Scientist: How does an antibody grip a small hydrophobic patch surrounded by acidic side chains and a few lysines? That is the problem at this site on a lipoyl-binding domain-containing protein from Pseudomonadota.

The target is: MATEIIIPSDLWEGDEESVITAWLADDGAQVKEGALIAEIMTAKVQHEISAPASGTLSIAKEQDAIVAKGYVIGTIE

The starting Fv is: VH: QVQLVQSGAEVKKPGASVKVSCKAFGYTFTDYFMHWVRQAPGQGLEWVGWIMLSVGRTNYAQKFQGRVTMTRDTSISTAYMELSRLRSDDTAVYYCARPAGDDIALGIWGQGTMVTVSS VL: DIQMTQSPSSVSASVGDRVTIACRASESVLLELNWYQQRPGKAPQLLIYAADNLQSGVPSRFSGSGSGTDFTLTINSLQPEDFATYYCQQTWSLPWTFGGGTKLEIK

The two are predicted to dock like this:
């Protein structure tokens, strides 16, 4: 069963949107739980997203996609 | 009151450039991305791109890549969209828009700027 | 690019009617589907975001539903001010794309 990669709701204060600035692992790569897999940037701060589980990364939102808290950006299966 | 106020209508010849401005009021200008959306007369809406106003990072729809430039002047809370090498099918109303706040959907829109490209 | 197909392209209805407008995406956008209203000569206004969330200040007679590729906007008890064109829009992938619009005419 695939695990959704979700931007944490408490990652920044306020309600502004963010952008995915980089994926740190390739689509299809094997990743370990806790590994850094993406960087996102709000107007003020860059944040890092960690893998919520171990498995194969499937990227759903490409670099430069606009996202917000709670958005799904990929899966790990 | 949150508001986006755009520059006035423009008439241009093919081959020219146009620069539309969008001044923000009532909020911290750099907290949100600015989006540009256009609408040809009698037609639907077409997304042009976004600019991250805090740092100036941009992303443009592929059909505009190489002809559109989005910039801003944070000292006067103003975003700009410049479209070059104009052709008749660039005739449209150009809107700036930003997210409403709770989501990325575009909840705050400028009044629009009519750009007419005629030979 | 994700193509958004709206149907019908136009509809004529009476005050008090229930109207539904469909939007189909060429591939799944999960819940990332918005609805806008555009009155003649005006900028678009956001009605519904993320498939079914009513924007602040929008009357409760508007509602949205759907997920994946198939979405619906419903107007219950149509009012004279609802004469407008309605657009769906996906935010799943760039470029963001809009449906072709549905023009609602009120008798």
């Amino acid at each position: 069963m695939a695990t959704e990669i979700i931007i944490p709701s408490d990652l920044w204060e306020g309600d502004e949107e963010s952008v995915i600035t980089a994926w740190l692992a390739d689509d299809g790569a094997q990743v370990k739980e806790g590994a850094l897999i993406a960087e996102i940037m709000t107007a003020k701060v860059q944040h890092e997203i960690s893998a919520p589980a171990s498995g194969t990364l499937s990227i759903a939102k490409e670099q430069d996609a606009i996202v917000a808290k709670g958005y799904v950006i990929g899966t790990i299966e | 009151q949150v508001q986006l106020v755009q520059s006035g209508a423009e008439v241009k010849k093919p081959g020219a450039s146009v620069k539309v401005s969008c001044k923000a009021f009532g909020y911290t200008f750099t907290d949100y991305f600015m989006h540009w959306v256009r609408q040809a007369p009698g037609q639907g809406l077409e997304w042009v791109g976004w600019i991250m106003l805090s740092v100036g990072r941009t992303n443009y729809a592929q059909k505009f890549q190489g002809r559109v430039t989005m910039t801003r002047d944070t000292s006067i809370s103003t975003a700009y969209m410049e479209l070059s090498r104009l052709r008749s099918d660039d005739t449209a109303v150009y809107y700036c828009a930003r997210p409403a706040g709770d989501d990325i959907a575009l909840g705050i829109w400028g009044q629009g700027t009519m750009v007419t490209v005629s030979s | 690019d994700i193509q958004m197909t709206q149907s019908p392209s136009s509809v004529s209805a009476s005050v008090g009617d229930r109207v539904t407008i469909a939007c189909r995406a060429s591939e799944s956008v999960l819940l990332e589907l918005n609805w806008y209203q555009q009155r003649p000569g005006k900028a678009p206004q956001l009605l519904i975001y993320a498939a079914d969330n009513l924007q602040s200040g929008v009357p409760s007679r508007f509602s949205g539903s759907g997920s994946g590729t198939d979405f619906t906007l419903t107007i219950n008890s149509l009012q004279p001010e609802d004469f407008a064109t309605y657009y769906c829009q996906q935010t799943w992938s760039l470029p963001w794309t809009f449906g072709g619009g549905t023009k609602l005419e009120i008798k």

Colleague: It has to cover the nonpolar surface while accommodating the charges. All structures and outcomes here are computed predictions, not measurements. HC and LC mark the antibody's heavy- and light-chain residues, unmarked residues are the target's, and numbering is sequential along each chain.

At the start, HC Phe33, HC Trp50, HC Ile104 and LC Trp96 surround Ile66. Around them, salt bridges join HC Asp31 to Lys44, HC Arg57 to Asp64, and LC Glu32 to Lys61.

Scientist: What does the first trial, HC I104P in CDR-H3, do?

Colleague: Predicted affinity decreases. Isoleucine lies against Ile66, Val67 and Tyr71, while proline trades Val67 for Ala68. Nearby, HC Asp102 gains a backbone hydrogen bond with Asp15, so the rigid ring may reshape the loop.

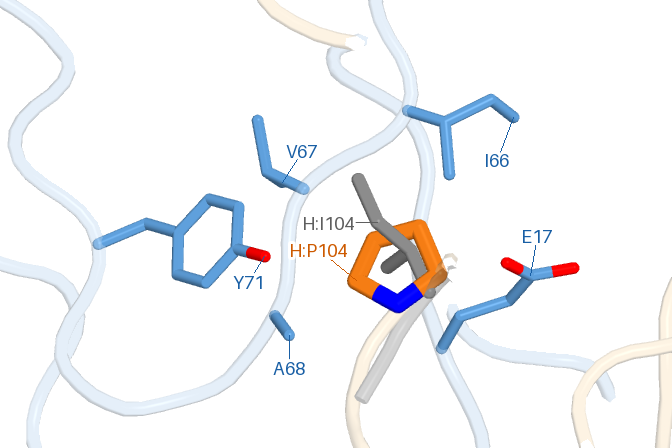
HC I104P beside Ile66, Val67 and Tyr71, with the old side chain gray, the new one orange and target residues blue. The close-ups each come from a single predicted structure, whose polar contacts are dashed; the discussion ignores those that don't recur across predictions.

Scientist: And leucine there, with a CDR-H2 edit, in HC S54W/I104L?

Colleague: The pair underperforms in silico. Leucine keeps isoleucine's partners and adds Ala68. Tryptophan rests on Lys44 but gives up serine's hydrogen bond to the Ala43 backbone. Contacts with Glu17 and Asp64 also shift or vanish, and neither edit can be blamed alone.

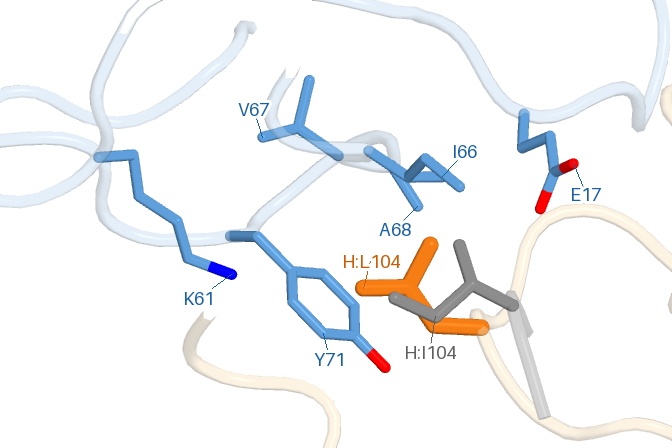
HC I104L near Ile66, Val67, Ala68 and Tyr71.

Scientist: What about HC D31S/G101R/I104V?

Colleague: Predicted affinity decreases sharply. In CDR-H3, valine keeps the same partners and arginine forms a salt bridge with Asp15, but serine in CDR-H1 loses the one with Lys44. That loss may outweigh the gain, or the loop may need glycine's flexibility.

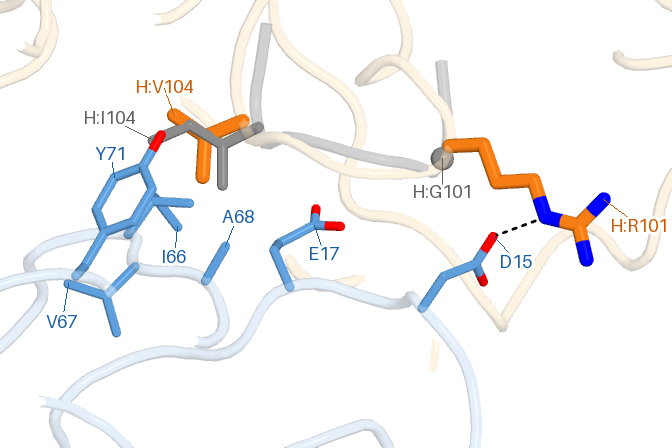
HC G101R/I104V with Asp15, Ile66 and Tyr71.

Scientist: How does LC W92I fare in CDR-L3?

Colleague: Predicted affinity is essentially unchanged, so the edit is not kept. Tryptophan contacts Ala60 and Lys61, and its backbone hydrogen-bonds to the lysine. Isoleucine retains only the packing against Lys61, which LC Glu32 now joins. The large ring appears dispensable.

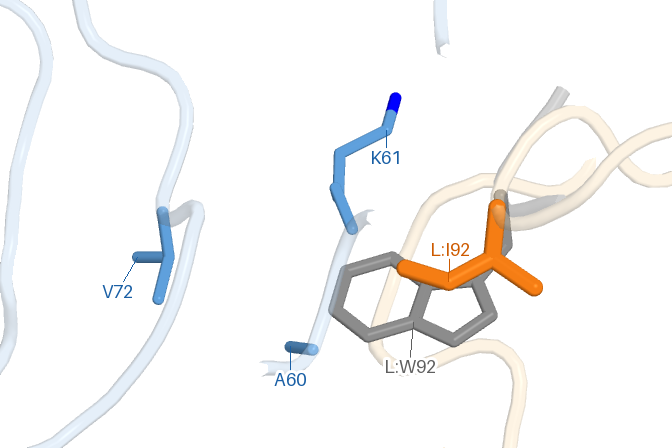
LC W92I beside Ala60 and Lys61.

Scientist: Suppose HC H35T comes with LC T91R/W92L?

Colleague: That is predicted to impair binding severely, and no reliable bound structure emerges. Beforehand, HC His35 lies at the edge of Glu17 and Ile66, and both LC positions hydrogen-bond to Lys61 through their backbones. Arginine might repel that lysine, though there are no new contacts to check this against.

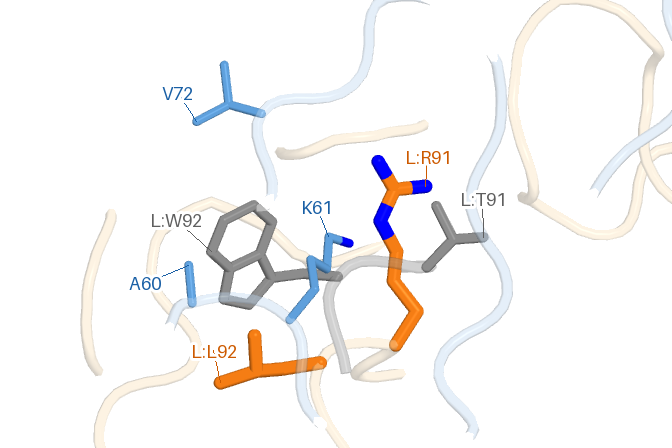
LC T91R/W92L with Ala60, Lys61 and Val72.

Scientist: What happens with HC G101E and LC E32S?

Colleague: They underperform by a wide margin in silico, leaving the binding geometry uncertain. Serine cannot replace the CDR-L1 glutamate's salt bridge to Lys61, and the new HC glutamate puts an acid where glycine sits close to Asp15. Either could be costly.

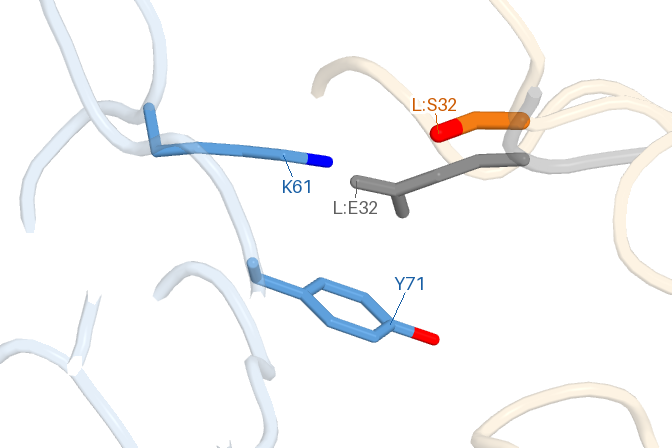
LC E32S with Lys61 and Tyr71.

Scientist: And HC Y32F/M52E, in CDR-H1 and CDR-H2?

Colleague: Predicted affinity decreases. Phenylalanine stays against Glu16 but lacks the hydroxyl that bonds to Asp15. Methionine covers Met41, Thr42 and Ala43, whereas glutamate only grazes Ala43. A charge probably suits that largely nonpolar surface poorly, but both edits remove something.

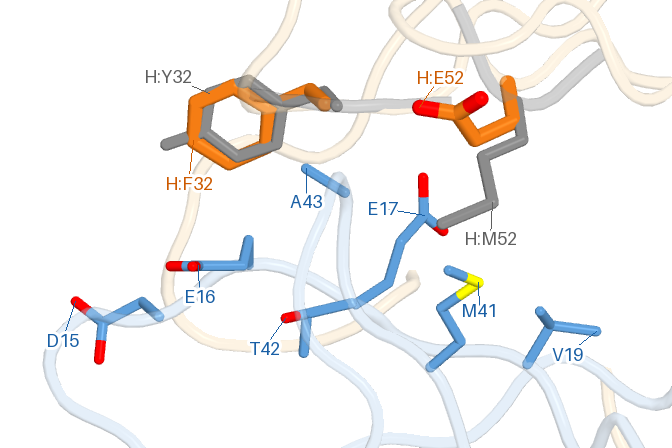
HC Y32F/M52E near Asp15, Glu16, Met41 and Ala43.

Scientist: Where does HC W50Q/P99N/G101V lead?

Colleague: To a large decrease in predicted affinity. Glutamine in CDR-H2 keeps Ile66 but loses Val19 and Asp64, and HC Asn59 also lets go of Asp64. In CDR-H3, asparagine adds a hydrogen bond to the Asp15 backbone, while valine hardly engages. Burying a polar amide against Ile66 is one possible cost.

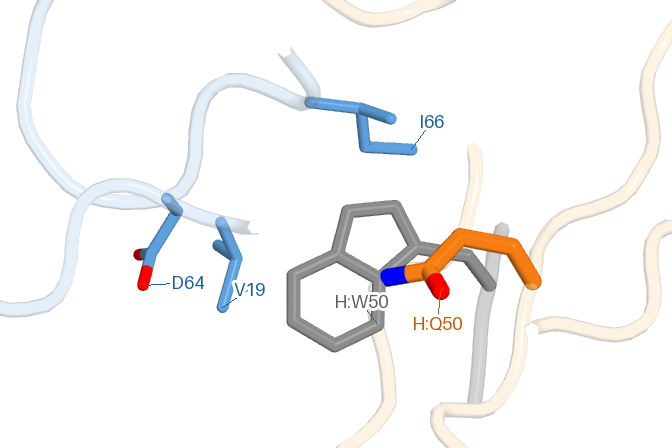
HC W50Q beside Val19, Asp64 and Ile66.

Scientist: What does LC E32G do by itself?

Colleague: It is predicted to impair binding greatly, and the complex cannot be placed with confidence. Glycine has no side chain to pair with Lys61 or lean on Tyr71. With no other edit involved, this trial points directly to the glutamate's importance.

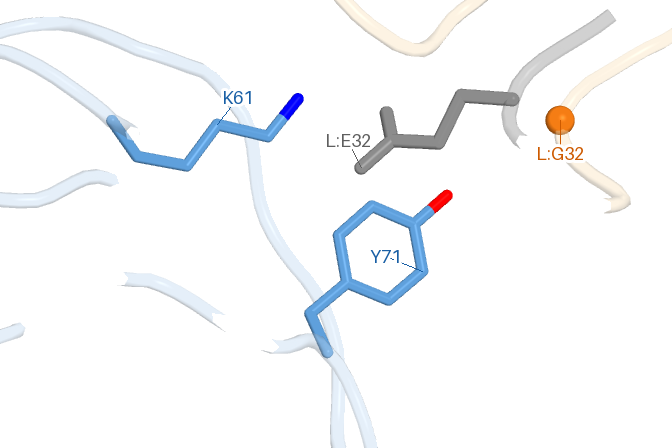
LC E32G with Lys61 and Tyr71.

Scientist: And HC I104V alone?

Colleague: It performs about equally in silico and is not adopted. Valine, also beta-branched, still reaches Ile66, Val67 and Tyr71. This suggests that the large loss with HC D31S/G101R/I104V involves the other two edits.

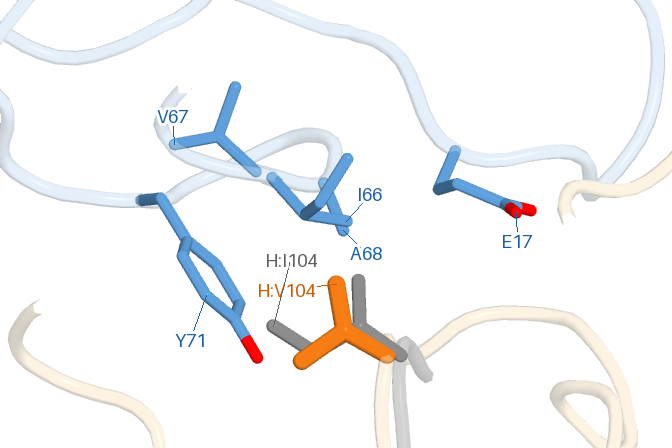
HC I104V against Ile66, Val67 and Tyr71.

Scientist: Does LC L94T in CDR-L3 change anything?

Colleague: Predicted affinity holds roughly steady. Threonine drops leucine's contact with Asp64, and HC Asn59 loses its hold there too, so these interactions seem to contribute little. The starting Fv remains the best design so far.

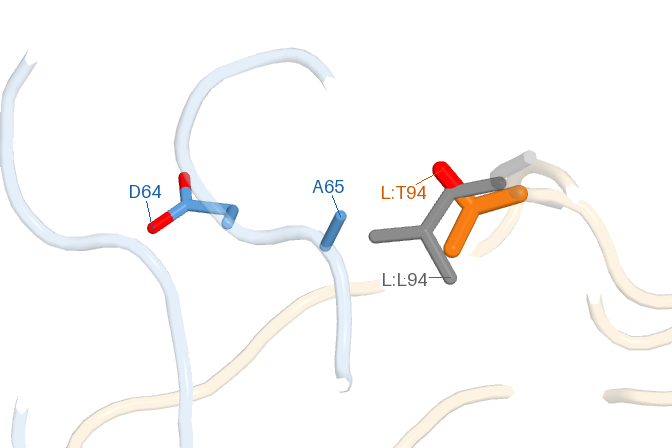
LC L94T near Asp64 and Ala65.

Scientist: What about HC D103G together with LC W92I?

Colleague: Predicted affinity increases, making this the best design so far. The CDR-H3 aspartate's hydrogen bond to Tyr71 disappears, and the backbone of HC Ile104 bonds to that tyrosine instead. LC Ile92 again rests on Lys61. Since LC W92I alone is neutral, glycine probably drives the gain, perhaps by letting the loop settle or by removing an acid near an acidic surface.

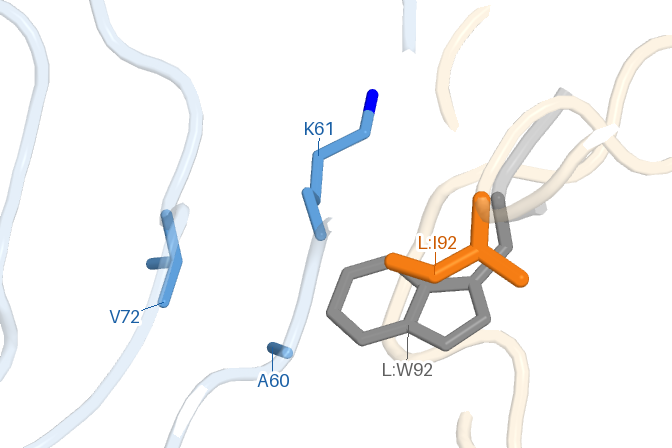
LC W92I with Ala60, Lys61 and Val72.

Scientist: From that design, how does LC E32Y/Y49A do?

Colleague: It underperforms heavily in silico, with no dependable structure of the complex. The framework residue LC Tyr49 only brushes Tyr71 beforehand, while LC Glu32 lies against Tyr71 and pairs with Lys61. Given the glycine result, losing that glutamate is the likelier cause.

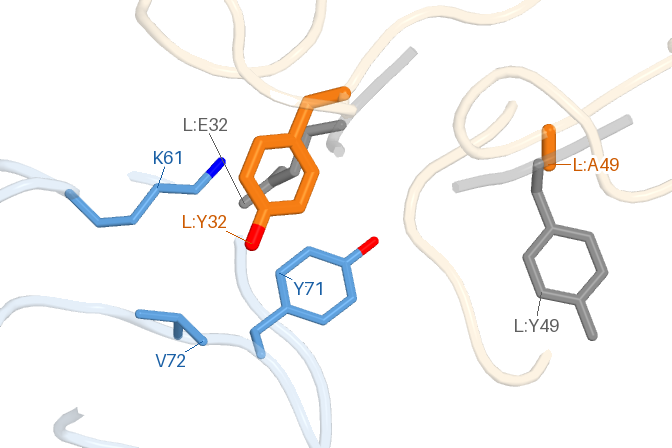
LC E32Y/Y49A with Lys61 and Tyr71.

Scientist: And HC W50L?

Colleague: It is predicted to improve binding and is carried forward. Leucine keeps Ile66 while releasing Val19 and Asp64. HC Met52 trades Thr42 for Val19, and HC His35 gains a hydrogen bond to Glu17. Both new contacts also appear in losing trials, including the one with glutamine here, so they are no guarantee. A smaller side chain that stays hydrophobic may simply fit better.

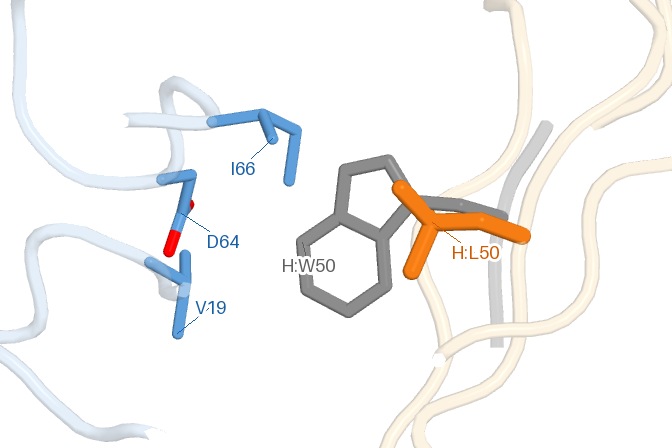
HC W50L beside Val19, Asp64 and Ile66.

Scientist: What comes of HC L53P/P99A/D102G?

Colleague: It outperforms the best design so far in silico, and all three edits stay. The contacts don't explain why. Neither leucine nor proline at HC position 53 steadily engages the target, alanine meets Glu17 as its predecessor does, and glycine loses only a glancing touch with Tyr71. Loop shape or reduced negative charge may be responsible.

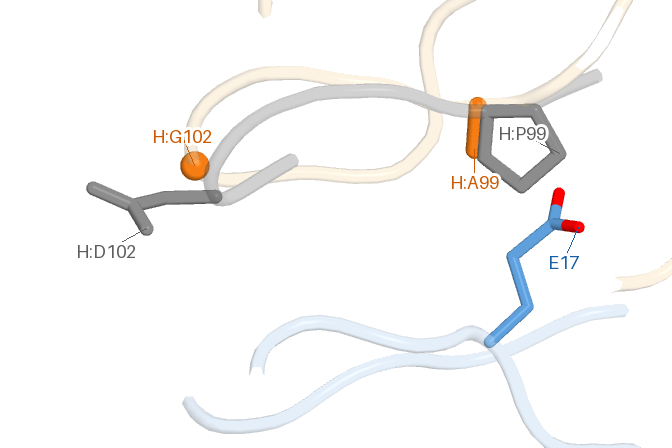
HC P99A/D102G near Glu17.

Scientist: What if HC M52F/A99P/G103D restores two original residues and adds a ring?

Colleague: Predicted affinity decreases. Phenylalanine keeps Met41 and exchanges Val19 for Thr42 and Ala43. Proline still meets Glu17, and aspartate only skims Ala68 and Tyr71. Backbone hydrogen bonds gained elsewhere do not compensate. The returning acid is a plausible cost, but this trial does not isolate it.

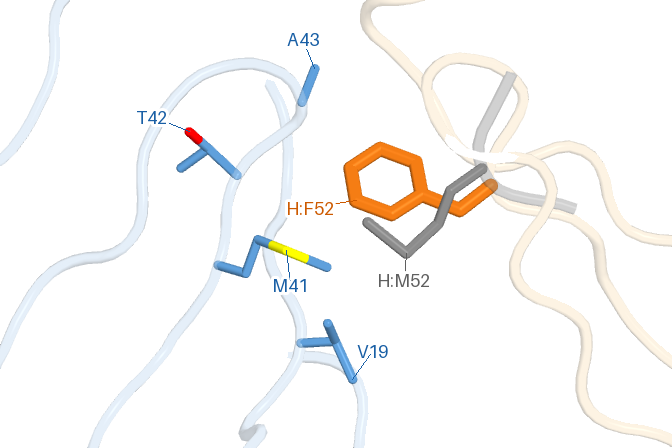
HC M52F with Val19, Met41, Thr42 and Ala43.

Scientist: How about adding a hydroxyl in CDR-H1, with HC F33Y?

Colleague: That is predicted to impair binding. The ring still covers Glu17, Ser18, Val19 and Ile66, and now hydrogen-bonds to the backbones of Val19 and Met41. However, HC Met52 loses Met41. The new bonds may not repay that loss and the cost of stripping water from the hydroxyl.

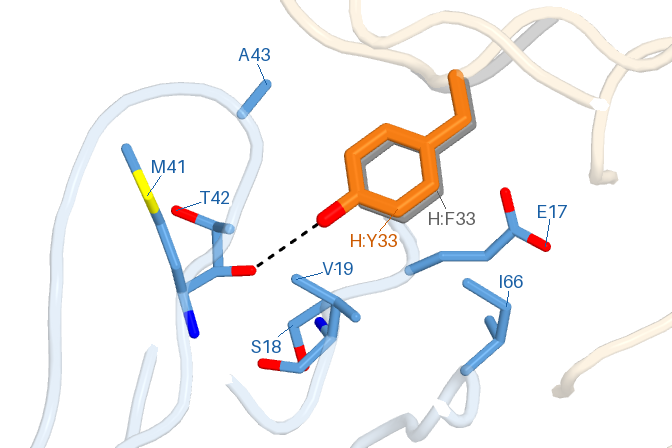
HC F33Y among Glu17, Val19, Met41 and Ile66.

Scientist: And LC Y49T/T91N?

Colleague: The pair underperforms in silico. Threonine loses the framework tyrosine's faint contact with Tyr71, while asparagine preserves the backbone bond to Lys61. Farther away, HC Ala99 leaves Glu17, and backbone hydrogen bonds form with Glu17 and Asp15. These mixed changes offer no clear cause.

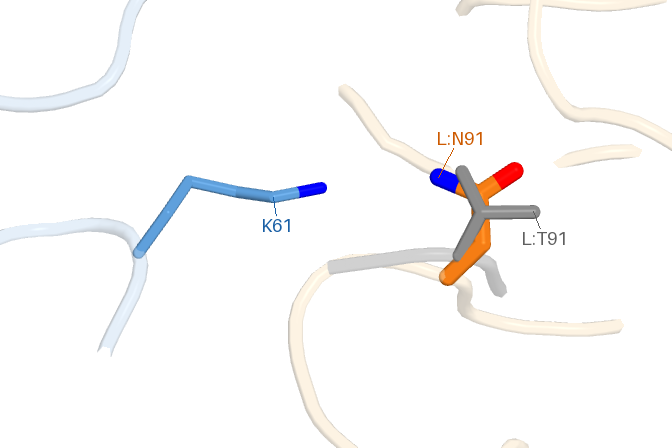
LC T91N beside Lys61.

Scientist: Which design is best overall?

Colleague: The one carrying HC W50L/L53P/P99A/D102G/D103G and LC W92I. It far outperforms the start in silico, and its interface is predicted with confidence.

Its sequence is: VH: QVQLVQSGAEVKKPGASVKVSCKAFGYTFTDYFMHWVRQAPGQGLEWVGLIMPSVGRTNYAQKFQGRVTMTRDTSISTAYMELSRLRSDDTAVYYCARAAGGGIALGIWGQGTMVTVSS VL: DIQMTQSPSSVSASVGDRVTIACRASESVLLELNWYQQRPGKAPQLLIYAADNLQSGVPSRFSGSGSGTDFTLTINSLQPEDFATYYCQQTISLPWTFGGGTKLEIK

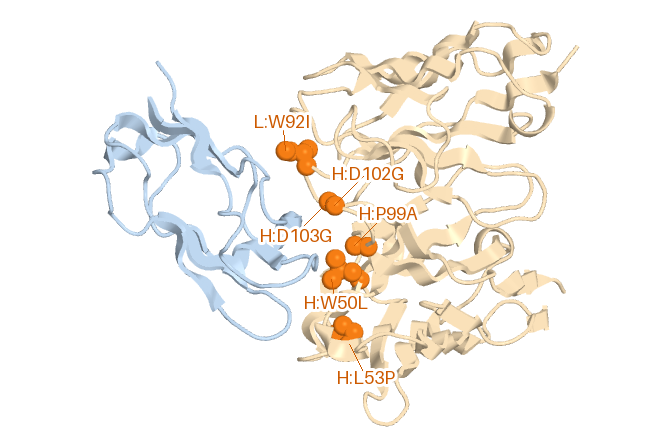
The final complex, with the target pale blue, the binder pale orange and side chains that differ from the start as orange spheres.

Scientist: So what does this target want from a binder?

Colleague: The predictions favor a hydrophobic cover for Ile66: HC Phe33 without a hydroxyl, leucine at HC 50, and isoleucine or valine at HC 104, alongside the untested LC Trp96. HC Met52 extends that cover to Val19 and Met41. At the rim, the clearest preference is for LC Glu32 opposite Lys61. HC Asp31, HC Tyr32 and HC Ser54 also look worth keeping as polar partners for Lys44, Asp15 and the Ala43 backbone, although that evidence comes from combined edits. LC positions 92 and 94 tolerate smaller side chains.

The predictions also lean toward small, uncharged residues in CDR-H3 ahead of HC Ile104. They argue against proline at HC 104, against giving up the salt bridges to the lysines, and against putting polar groups into the hydrophobic center, even when those groups add hydrogen bonds.